# Fitting an antibody to an inhibitor I9 domain

How can an antibody hold a surface that mixes greasy side chains, charges and exposed backbone? Nonpolar groups need a close fit, while polar groups need partners to replace the water they give up. That is the problem posed by this target, an inhibitor I9 domain-containing protein from leotiomyceta.

Target sequence: MPLYNVTLKKDSPPEELEKAKQQATEKGGTIKHEYSLIKGFTVEYPEDSVLSLEANEHVHVEQDGEVRTQA

Starting antibody Fv: VH: QVQLQESGPGLVKPSETLSLTCTVSGGSMTSIVLVFTWIRQSPGKGLEWIGHISAGGDAYYNPSLKSRLTISIDTSKTQFSLKLSSVTAADTAIYYCVRHNPRTQIAIWGQGTMVTVSS VL: DIQMTQSPSSLSASVGDRVTITCQASQDVKKYLNWYQQKPGKAPKLLIYDATSLQTGVPSRFSGSGSGTDFTFTISSLQPEDIATYFCQHSYYSSSAFGGGTKVEIK

Structure prediction before any mutation:
């Protein structure tokens, strides 16, 4: 199950993070975590899902775990 | 193992700029969820949040310090830094750097470094 | 900004006693409230995050409760190694603040 991390850029309208969450859930994602200290969330997609969540001028997106496996 | 180490001068004269660097070893600074924080503790006053910076370079400051404060990050050197201008005796404290992962709730603290502001 | 009021500032209790410490936020911080233990000469150690969640490796005698503005930290049976100063911290939104701390001593 791929996990994606999404964070709101500084000075972006708060509603842009809510839009990103709504888009993620509409595409079959499940919100796993919502962060403190920074505005953001982790979303999980089913394995057979096509990734459709993209970075834009308001949010950063990364696939989770790419740096977690470093020993 | 991820480790953090504060470095910088232990003695700073009043009105000068306090400059500290935190070196992060054994781990990456590039995940967008990571938050790099400066916290200080003066004798008898407890803990004070100074500010934090995301891996993407977005900095957030304690309003009481904001006018004198810059926090920056250099992921190529695996470092983040603190500059506090126009220091007074009230800025004497132990300064800690912290790497926080809000997703996993893991926080790694440095050992702390004592900074004394004295004429 | 959001102020944290922690009480008491110190307390003295016997081994085996139940210890309770409170924090009050000046504004709603939801669940985003942490509790730390600090022993002399050491960096603070996170015990409880998100008001009630026990950090990995922390003994189950430590617990937290509350949400919004009123939070409680409890040691169900005080042990000698629990002598320390305890702090609450909110981490709501893009800011943070600490309570003033509670020094816990053994009678």
């Amino acid at each position: 199950m791929p996990l994606y991390n999404v964070t709101l850029k500084k000075d972006s309208p708060p509603e842009e993070l809510e839009k990103a969450k709504q888009q993620a859930t509409e595409k079959g994602g499940t919100i796993k975590h919502e962060y403190s200290l920074i505005k953001g969330f982790t979303v999980e997609y089913p394995e057979d899902s096509v990734l459709s969540l993209e970075a834009n001028e308001h949010v950063h997106v990364e696939q989770d775990g790419e740096v977690r496996t470093q020993a | 193992q991820v480790q953090l180490q504060e470095s910088g001068p232990g003695l700073v004269k009043p009105s000068e700029t306090l400059s500290l660097t935190c070196t992060v070893s054994g781990g990456s600074m590039t995940s967008i969820v990571l938050v790099f924080t400066w916290i200080r503790q003066s004798p008898g006053k407890g803990l004070e949040w100074i500010g934090h910076i995301s891996a993407g370079g977005d900095a957030y400051y304690n309003p009481s310090l904001k006018s004198r404060l810059t926090i920056s990050i250099d992921t190529s050197k695996t470092q983040f830094s603190l500059k506090l201008s126009s220091v007074t005796a009230a800025d004497t404290a132990i300064y800690y750097c912290v790497r926080h992962n809000p997703r996993t709730q893991i926080a790694i603290w440095g050992q702390g470094t004592m900074v004394t502001v004295s004429s | 900004d959001i102020q944290m009021t922690q009480s008491p500032s110190s307390l003295s209790a016997s081994v085996g006693d139940r210890v309770t410490i409170t924090c009050q936020a000046s504004q709603d911080v939801k669940k985003y409230l942490n509790w730390y233990q600090q022993k002399p000469g050491k960096a603070p150690k996170l015990l409880i995050y998100d008001a009630t969640s026990l950090q990995t490796g922390v003994p189950s005698r430590f617990s937290g409760s509350g949400s919004g503005t009123d939070f409680t930290f409890t040691i169900s049976s005080l042990q000698p190694e629990d002598i320390a100063t305890y702090f609450c911290q909110h981490s709501y939104y893009s800011s943070s603040a600490f309570g003033g701390g509670t020094k816990v001593e053994i009678k």

Numbering runs sequentially along each chain. All structures and binding effects here are computed, not measured, and may be mistaken.

The antibody starts with its first heavy-chain loop against the target strands carrying Asn5 and Glu62. Both chains meet the target loop from Ser36 to Lys39. Each mutant makes one swap in the parent sequence, meaning the best design so far.

## 1. Light-chain threonine 52 to serine

Is the binder weaker or stronger with this swap? Neither, according to the prediction. This CDR-L2 position has no lasting contact with the target as either residue, so removing a methyl group probably costs the interface nothing. The parent sequence stays.

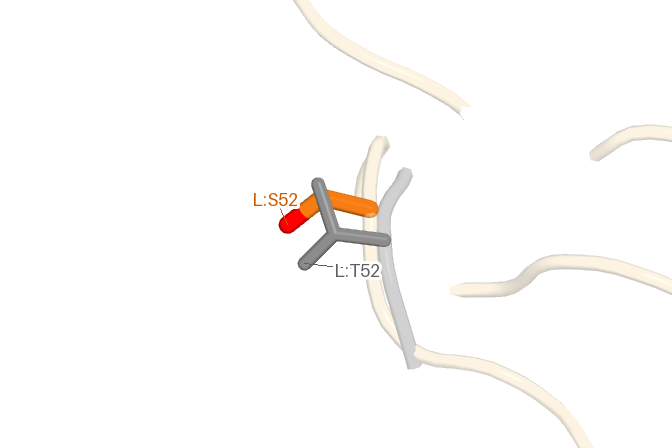
Light-chain threonine 52 to serine, with the old side chain gray and the new one orange; target residues, blue in these close-ups, are too distant to appear. Throughout, dashed lines are the polar contacts of just the one model drawn; the text goes by what most predictions agree on, which may be fewer bonds.

## 2. Heavy-chain arginine 103 to threonine

Would I regret ordering this mutant? Not really; predicted binding is unchanged. In CDR-H3, arginine lies against the target's His33, Tyr35, Thr42 and Asp64, forming a salt bridge with the last. Threonine reaches only Tyr35.

Meanwhile, heavy-chain Val33 picks up the target's Val67, and light-chain Ser91 and Ser94 gain backbone hydrogen bonds to its Ser36. These may offset the loss, or the salt bridge may be worth little against competing water. Arginine stays.

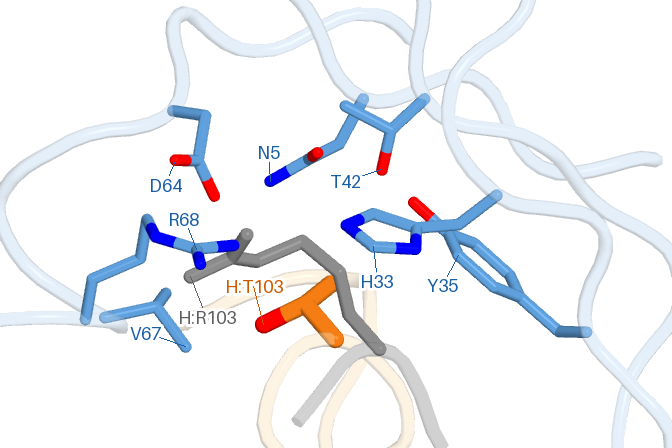
Heavy-chain arginine 103 to threonine, with target residues including His33, Tyr35, Thr42 and Asp64.

## 3. Heavy-chain isoleucine 32 to glycine

Which bin does this swap belong in: stronger, weaker or no change? Weaker, by prediction. This CDR-H1 isoleucine nestles against the target's Asn5, Thr7, His60, Val61 and Glu62. Glycine keeps the backbone hydrogen bond to Glu62 but loses all that packing. The side chain likely matters because it covers neighboring strands and shields them from water. Isoleucine stays.

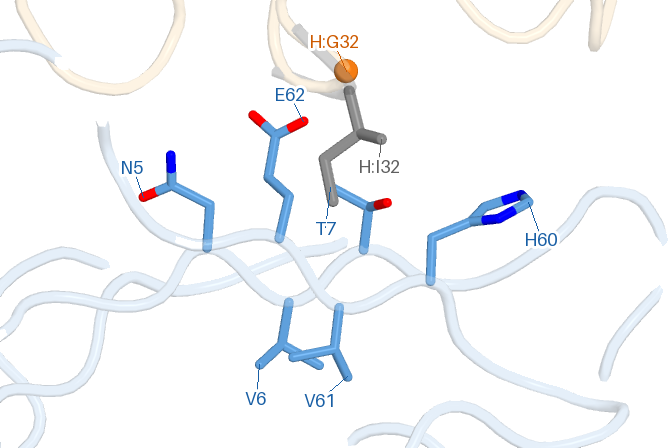
Heavy-chain isoleucine 32 to glycine, with target Asn5, Thr7, His60, Val61 and Glu62.

## 4. Heavy-chain tyrosine 60 to glycine

Where does this mutant land relative to the parent sequence? On par in predicted binding. The CDR-H2 tyrosine rests against the target's Lys10, and glycine gives that up. The antibody repositions: heavy-chain Asp58 and Ala59 also lose contacts with Lys10, and heavy-chain His100 leaves the target's Leu37.

Light-chain Ser91, Tyr93 and Ser94, however, gain backbone hydrogen bonds to the target's Ser36, which may compensate. The swap is not kept.

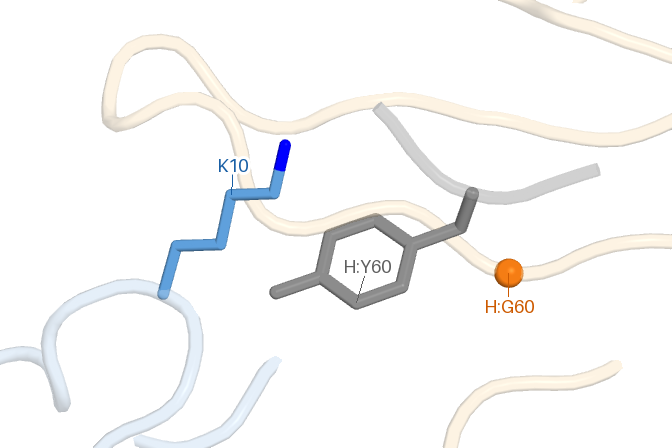
Heavy-chain tyrosine 60 to glycine, beside target Lys10.

## 5. Heavy-chain asparagine 101 to methionine

Does this swap weaken or strengthen binding? The prediction says neither. Neither side chain at this CDR-H3 position holds on to the target. The antibody settles differently, gaining backbone hydrogen bonds from light-chain Ser91 and Ser94 to the target's Ser36. Heavy-chain Tyr60 and Arg103 lose their packing against target Lys10 and Asp64, respectively. The exchange appears even, and asparagine stays.

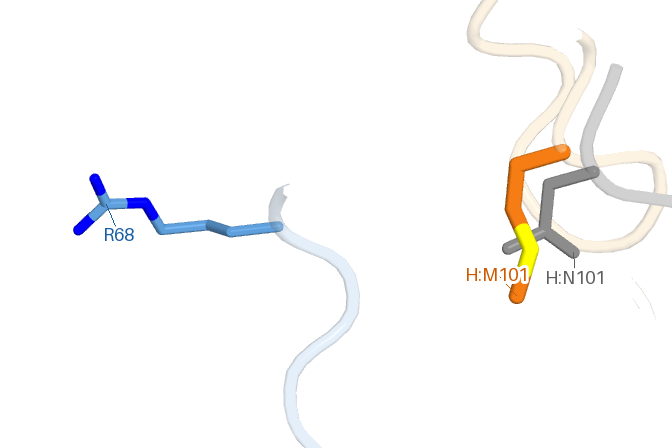
Heavy-chain asparagine 101 to methionine, near target Arg68.

## 6. Heavy-chain valine 33 to threonine

Is this an order I would regret? Not really, since modelled binding holds level. Threonine has nearly valine's shape, with a hydroxyl replacing a methyl. Both sit in CDR-H1 against the target's Asn5 and Tyr35, whose own polar groups may make the hydroxyl tolerable. The parent sequence keeps valine.

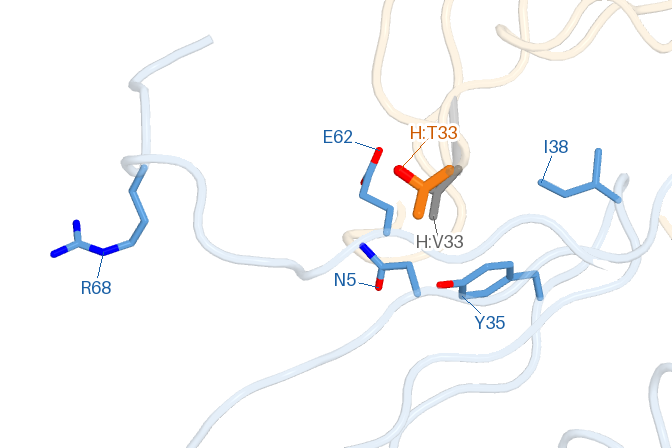
Heavy-chain valine 33 to threonine, with target residues including Asn5 and Tyr35.

## 7. Heavy-chain histidine 52 to leucine

Stronger binder, weaker binder or no change? No change is predicted. This CDR-H2 histidine leans on the target's Leu37 and hydrogen-bonds to its backbone. Leucine cannot make that bond and only grazes target Leu37 and Ile38. The bond therefore seems dispensable, perhaps because burying a polar ring costs about what the bond returns. Histidine stays.

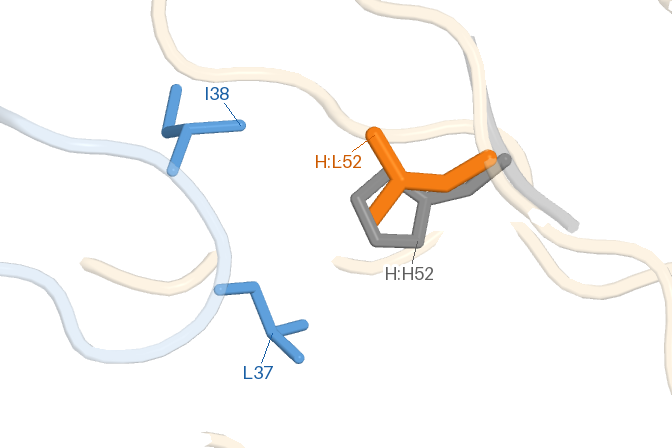
Heavy-chain histidine 52 to leucine, with target Leu37 and Ile38.

## 8. Light-chain tyrosine 93 to asparagine

Does this mutant fall above or below the parent sequence? Above it, in predicted binding. The CDR-L3 tyrosine simply lies against the target's Lys39. Asparagine hydrogen-bonds to that lysine, and its backbone bonds to the target's Ser36. Light-chain Ser94 also pairs with the Ser36 backbone, while heavy-chain Arg103 loses packing against target Asp64.

A small amide plausibly suits this polar spot better than a bulky ring. Similar Ser36 bonds appear in mutants with no predicted gain, so the Lys39 bond may be part of the difference. This mutant becomes the parent sequence.

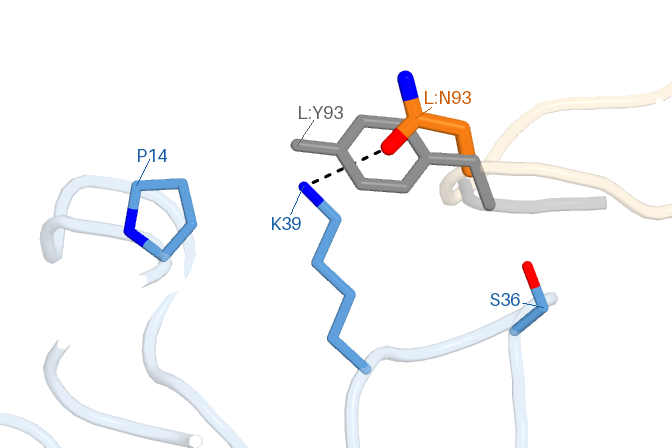
Light-chain tyrosine 93 to asparagine, with target Pro14, Ser36 and Lys39.

## 9. Heavy-chain isoleucine 32 to valine

Weaker or stronger with valine here? Weaker, the prediction says. Valine preserves the backbone bond to the target's Glu62 and still meets Asn5, His60 and Glu62. It no longer reaches target Val6, Thr7 or Val61, all of which isoleucine touches in the current parent sequence. One carbon shorter seems too short to cover this patch, and isoleucine stays.

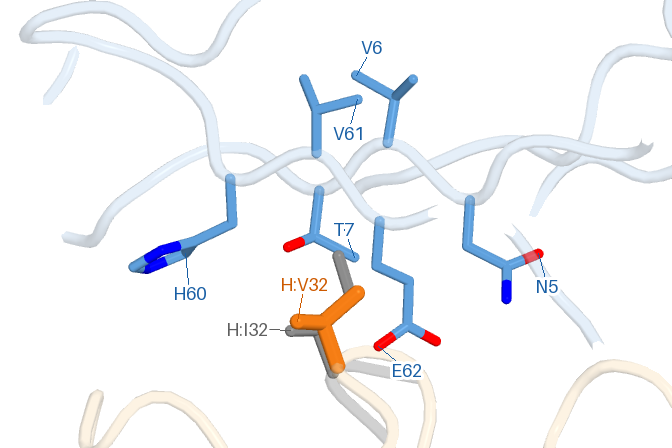
Heavy-chain isoleucine 32 to valine, with target Asn5, Val6, Thr7, His60, Val61 and Glu62.

## 10. Light-chain serine 91 to isoleucine

Would ordering this swap be a cause for regret? No, it improves predicted binding. Both residues touch the target's Leu37 from CDR-L3, but isoleucine offers a larger nonpolar surface, a likely better match for leucine. It also restores a backbone-to-backbone hydrogen bond with Leu37, present at the start but absent from the parent sequence. Heavy-chain Arg103 regains its packing against target Asp64. The swap joins light-chain Asn93 in the parent sequence.

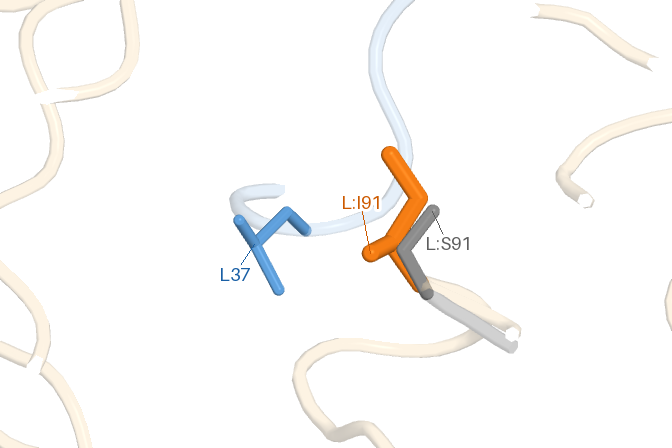
Light-chain serine 91 to isoleucine, beside target Leu37.

## 11. Heavy-chain asparagine 101 to aspartate

How should this mutant be sorted: stronger, weaker or unchanged? Unchanged, as computed. Aspartate adds a charge but, like asparagine, finds no stable partner on the target. Elsewhere, heavy-chain Asp58 gains contact with target Lys9 and a hydrogen bond to His60, and heavy-chain Arg103 meets target Tyr35. The contacts do not explain why these additions bring no benefit. Asparagine stays.

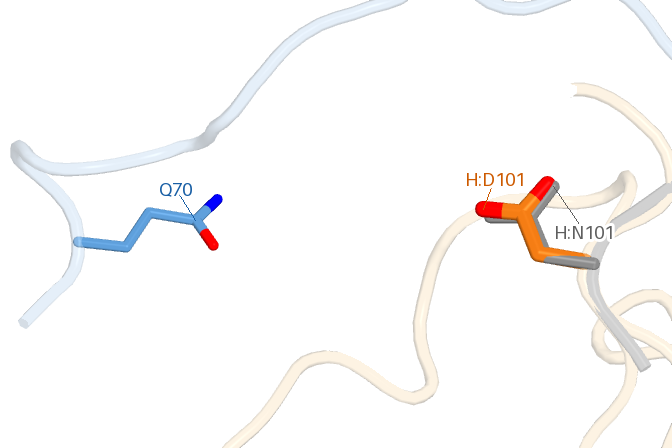
Heavy-chain asparagine 101 to aspartate, near target Gln70.

## 12. Heavy-chain isoleucine 32 to threonine

Where does threonine leave the binder relative to the parent sequence? Below it, by prediction. Threonine keeps the backbone bond to the target's Glu62 and adds a side-chain hydrogen bond to it, but its packing shrinks to target His60 alone. As with glycine and valine, lost coverage is the likely cause, and a new polar bond does not repay it. Isoleucine stays.

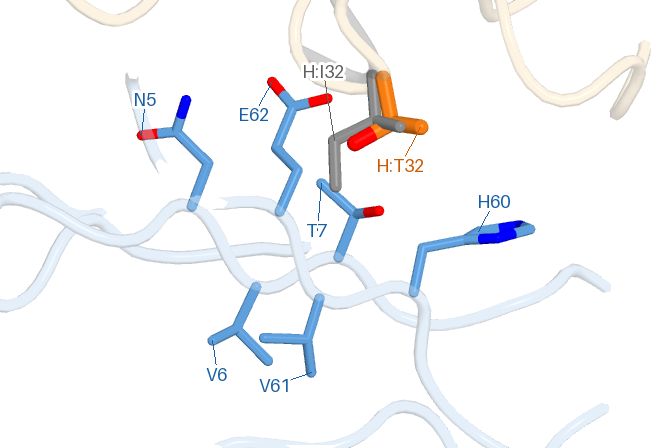
Heavy-chain isoleucine 32 to threonine, with target Asn5, Thr7, His60, Val61 and Glu62.

## 13. Heavy-chain glutamine 105 to aspartate

Is this mutant a weaker or a stronger binder? Neither, in the model. This CDR-H3 position makes no persistent target contact before or after the swap, so the new negative charge presumably has little to act on. The parent sequence is unchanged.

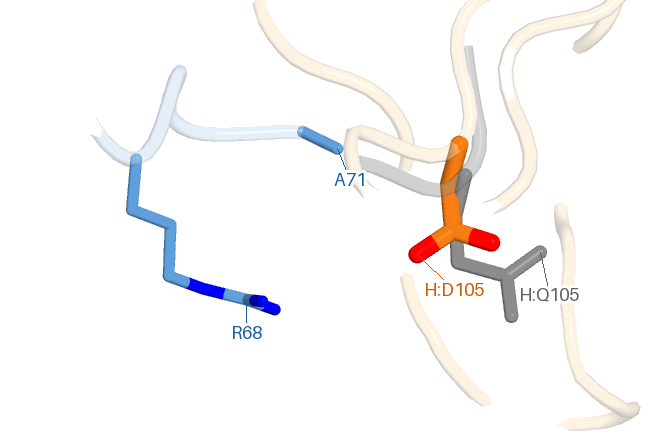
Heavy-chain glutamine 105 to aspartate, near target Arg68 and Ala71.

## 14. Light-chain serine 96 to leucine

Might I regret ordering this one? Not really; expected binding is about the same. Serine in CDR-L3 just brushes the target's Leu37, whereas leucine sits firmly against it. Heavy-chain Asp58 also trades its hydrogen bond to the target's Lys10 backbone for one to target His60. Leu37 may already be well enough covered that more nonpolar surface adds little. Serine stays.

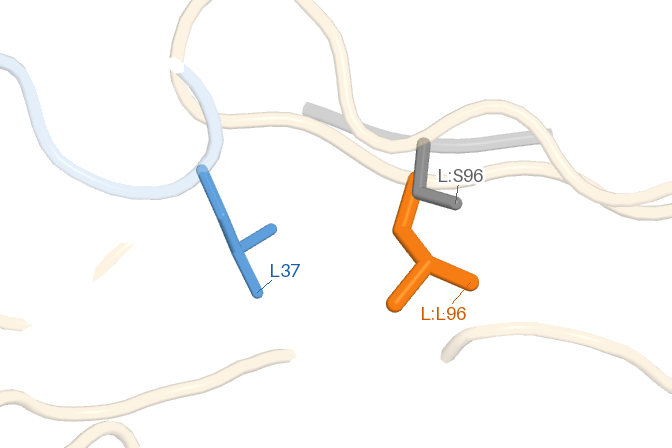
Light-chain serine 96 to leucine, beside target Leu37.

## 15. Heavy-chain proline 102 to alanine

Which bin fits here: stronger, weaker or no change? Stronger binder, by prediction. Proline in CDR-H3 touches the target's Tyr35. Alanine keeps that contact and, although smaller, also reaches target Ile38. Removing proline's ring frees the backbone, which may let the loop settle its methyl group against both hydrophobic neighbors. The swap is carried into the parent sequence.

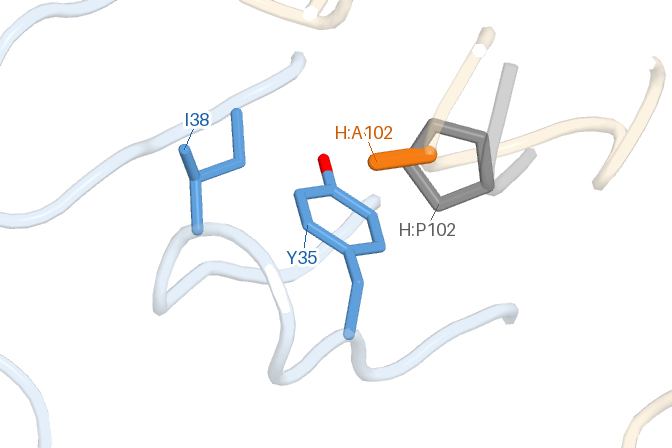
Heavy-chain proline 102 to alanine, with target Tyr35 and Ile38.

## 16. Light-chain serine 94 to lysine

How does this mutant place against the parent sequence? On par, as predicted. Lysine keeps this CDR-L3 position's backbone bond to the target's Ser36 and stretches along Leu37, Ile38 and Lys39. Target Lys39 gains a salt bridge with heavy-chain Asp58 and contact with heavy-chain Tyr60, while light-chain Ile91 gains a backbone bond to target Ser36.

In exchange, heavy-chain Asp58 releases target Lys10, and heavy-chain Val35 leaves target Leu37. Gains and losses appear to cancel, and serine stays.

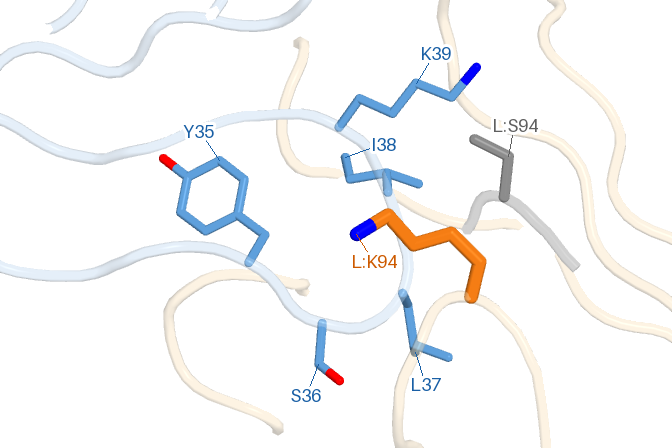
Light-chain serine 94 to lysine, with the target stretch from Tyr35 to Lys39.

## 17. Heavy-chain histidine 52 to tryptophan

Does tryptophan make the binder weaker or stronger? Weaker, in the prediction. It still touches the target's Leu37 but loses histidine's hydrogen bond to that backbone. Light-chain Tyr32 also loses contact with target Tyr35, and light-chain Ile91 and Asn93 lose their backbone pairing with target Leu37 and Ser36, respectively.

Leucine gives up the same histidine bond in an earlier parent sequence without a predicted penalty. Bulk is thus the likelier cause, with the large ring disturbing the light chain's fit. Histidine stays.

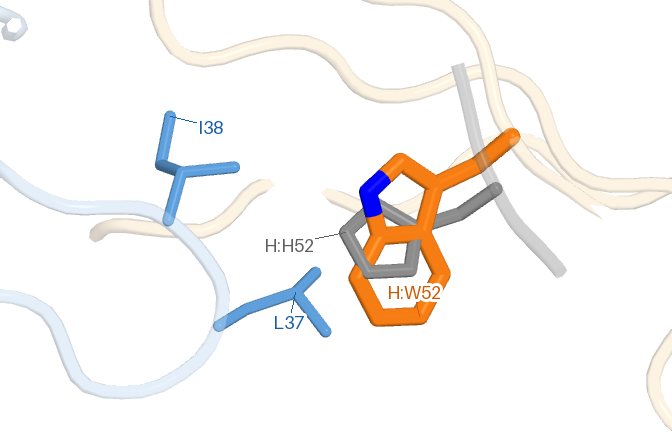
Heavy-chain histidine 52 to tryptophan, with target Leu37 and Ile38.

## 18. Heavy-chain glycine 27 to serine

Is this a swap I would regret ordering? Not really; computed binding holds steady. Neither residue engages the target from this CDR-H1 position, and the loop apparently accommodates a small side chain. The parent sequence keeps glycine.

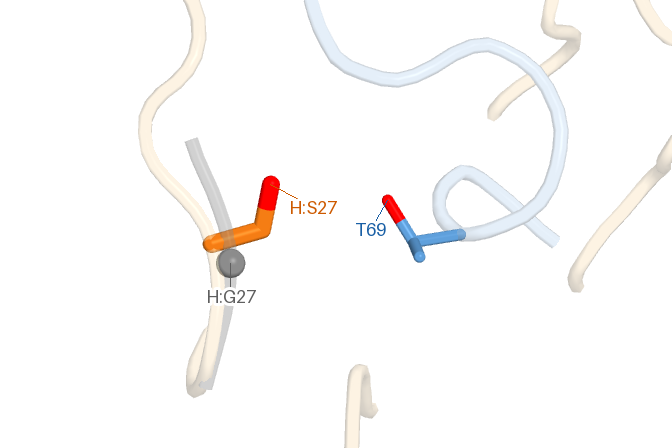
Heavy-chain glycine 27 to serine, near target Thr69.

## What this target wants from a binder

The best design combines light-chain tyrosine 93 to asparagine, light-chain serine 91 to isoleucine and heavy-chain proline 102 to alanine. It is predicted to bind far better than the starting antibody, with a confidently modelled interface.

Final sequence: VH: QVQLQESGPGLVKPSETLSLTCTVSGGSMTSIVLVFTWIRQSPGKGLEWIGHISAGGDAYYNPSLKSRLTISIDTSKTQFSLKLSSVTAADTAIYYCVRHNARTQIAIWGQGTMVTVSS VL: DIQMTQSPSSLSASVGDRVTITCQASQDVKKYLNWYQQKPGKAPKLLIYDATSLQTGVPSRFSGSGSGTDFTFTISSLQPEDIATYFCQHIYNSSSAFGGGTKVEIK

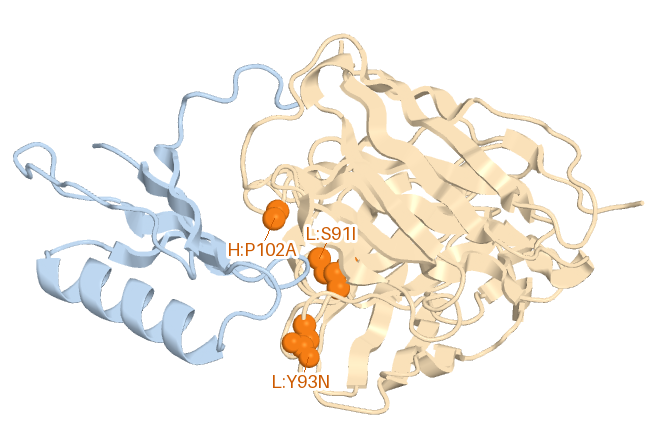
The whole final complex, with the target pale blue, the binder pale orange and side chains that differ from the start as orange spheres.

On the target strands around Asn5, Thr7 and His60 to Glu62, the predictions favor a nonpolar side chain with the reach of heavy-chain Ile32. Every smaller replacement tried weakens predicted binding, even one that adds a hydrogen bond.

Along the target's Tyr35 to Lys39, they favor close packing combined with backbone pairing. Light-chain position 91 suits a branched hydrophobe against Leu37, and light-chain position 93 suits a small amide that bonds to Lys39 while its backbone meets Ser36. Heavy-chain position 102 does better with alanine than proline beside target Tyr35 and Ile38. Heavy-chain position 52 accepts histidine or leucine, but tryptophan's bulk is best avoided.

The contacts of heavy-chain Arg103 and Tyr60 look replaceable when tested one at a time. The predictions give no reward for extra bulk at light-chain positions 94 and 96, or for the swaps tried at positions that do not reach the target.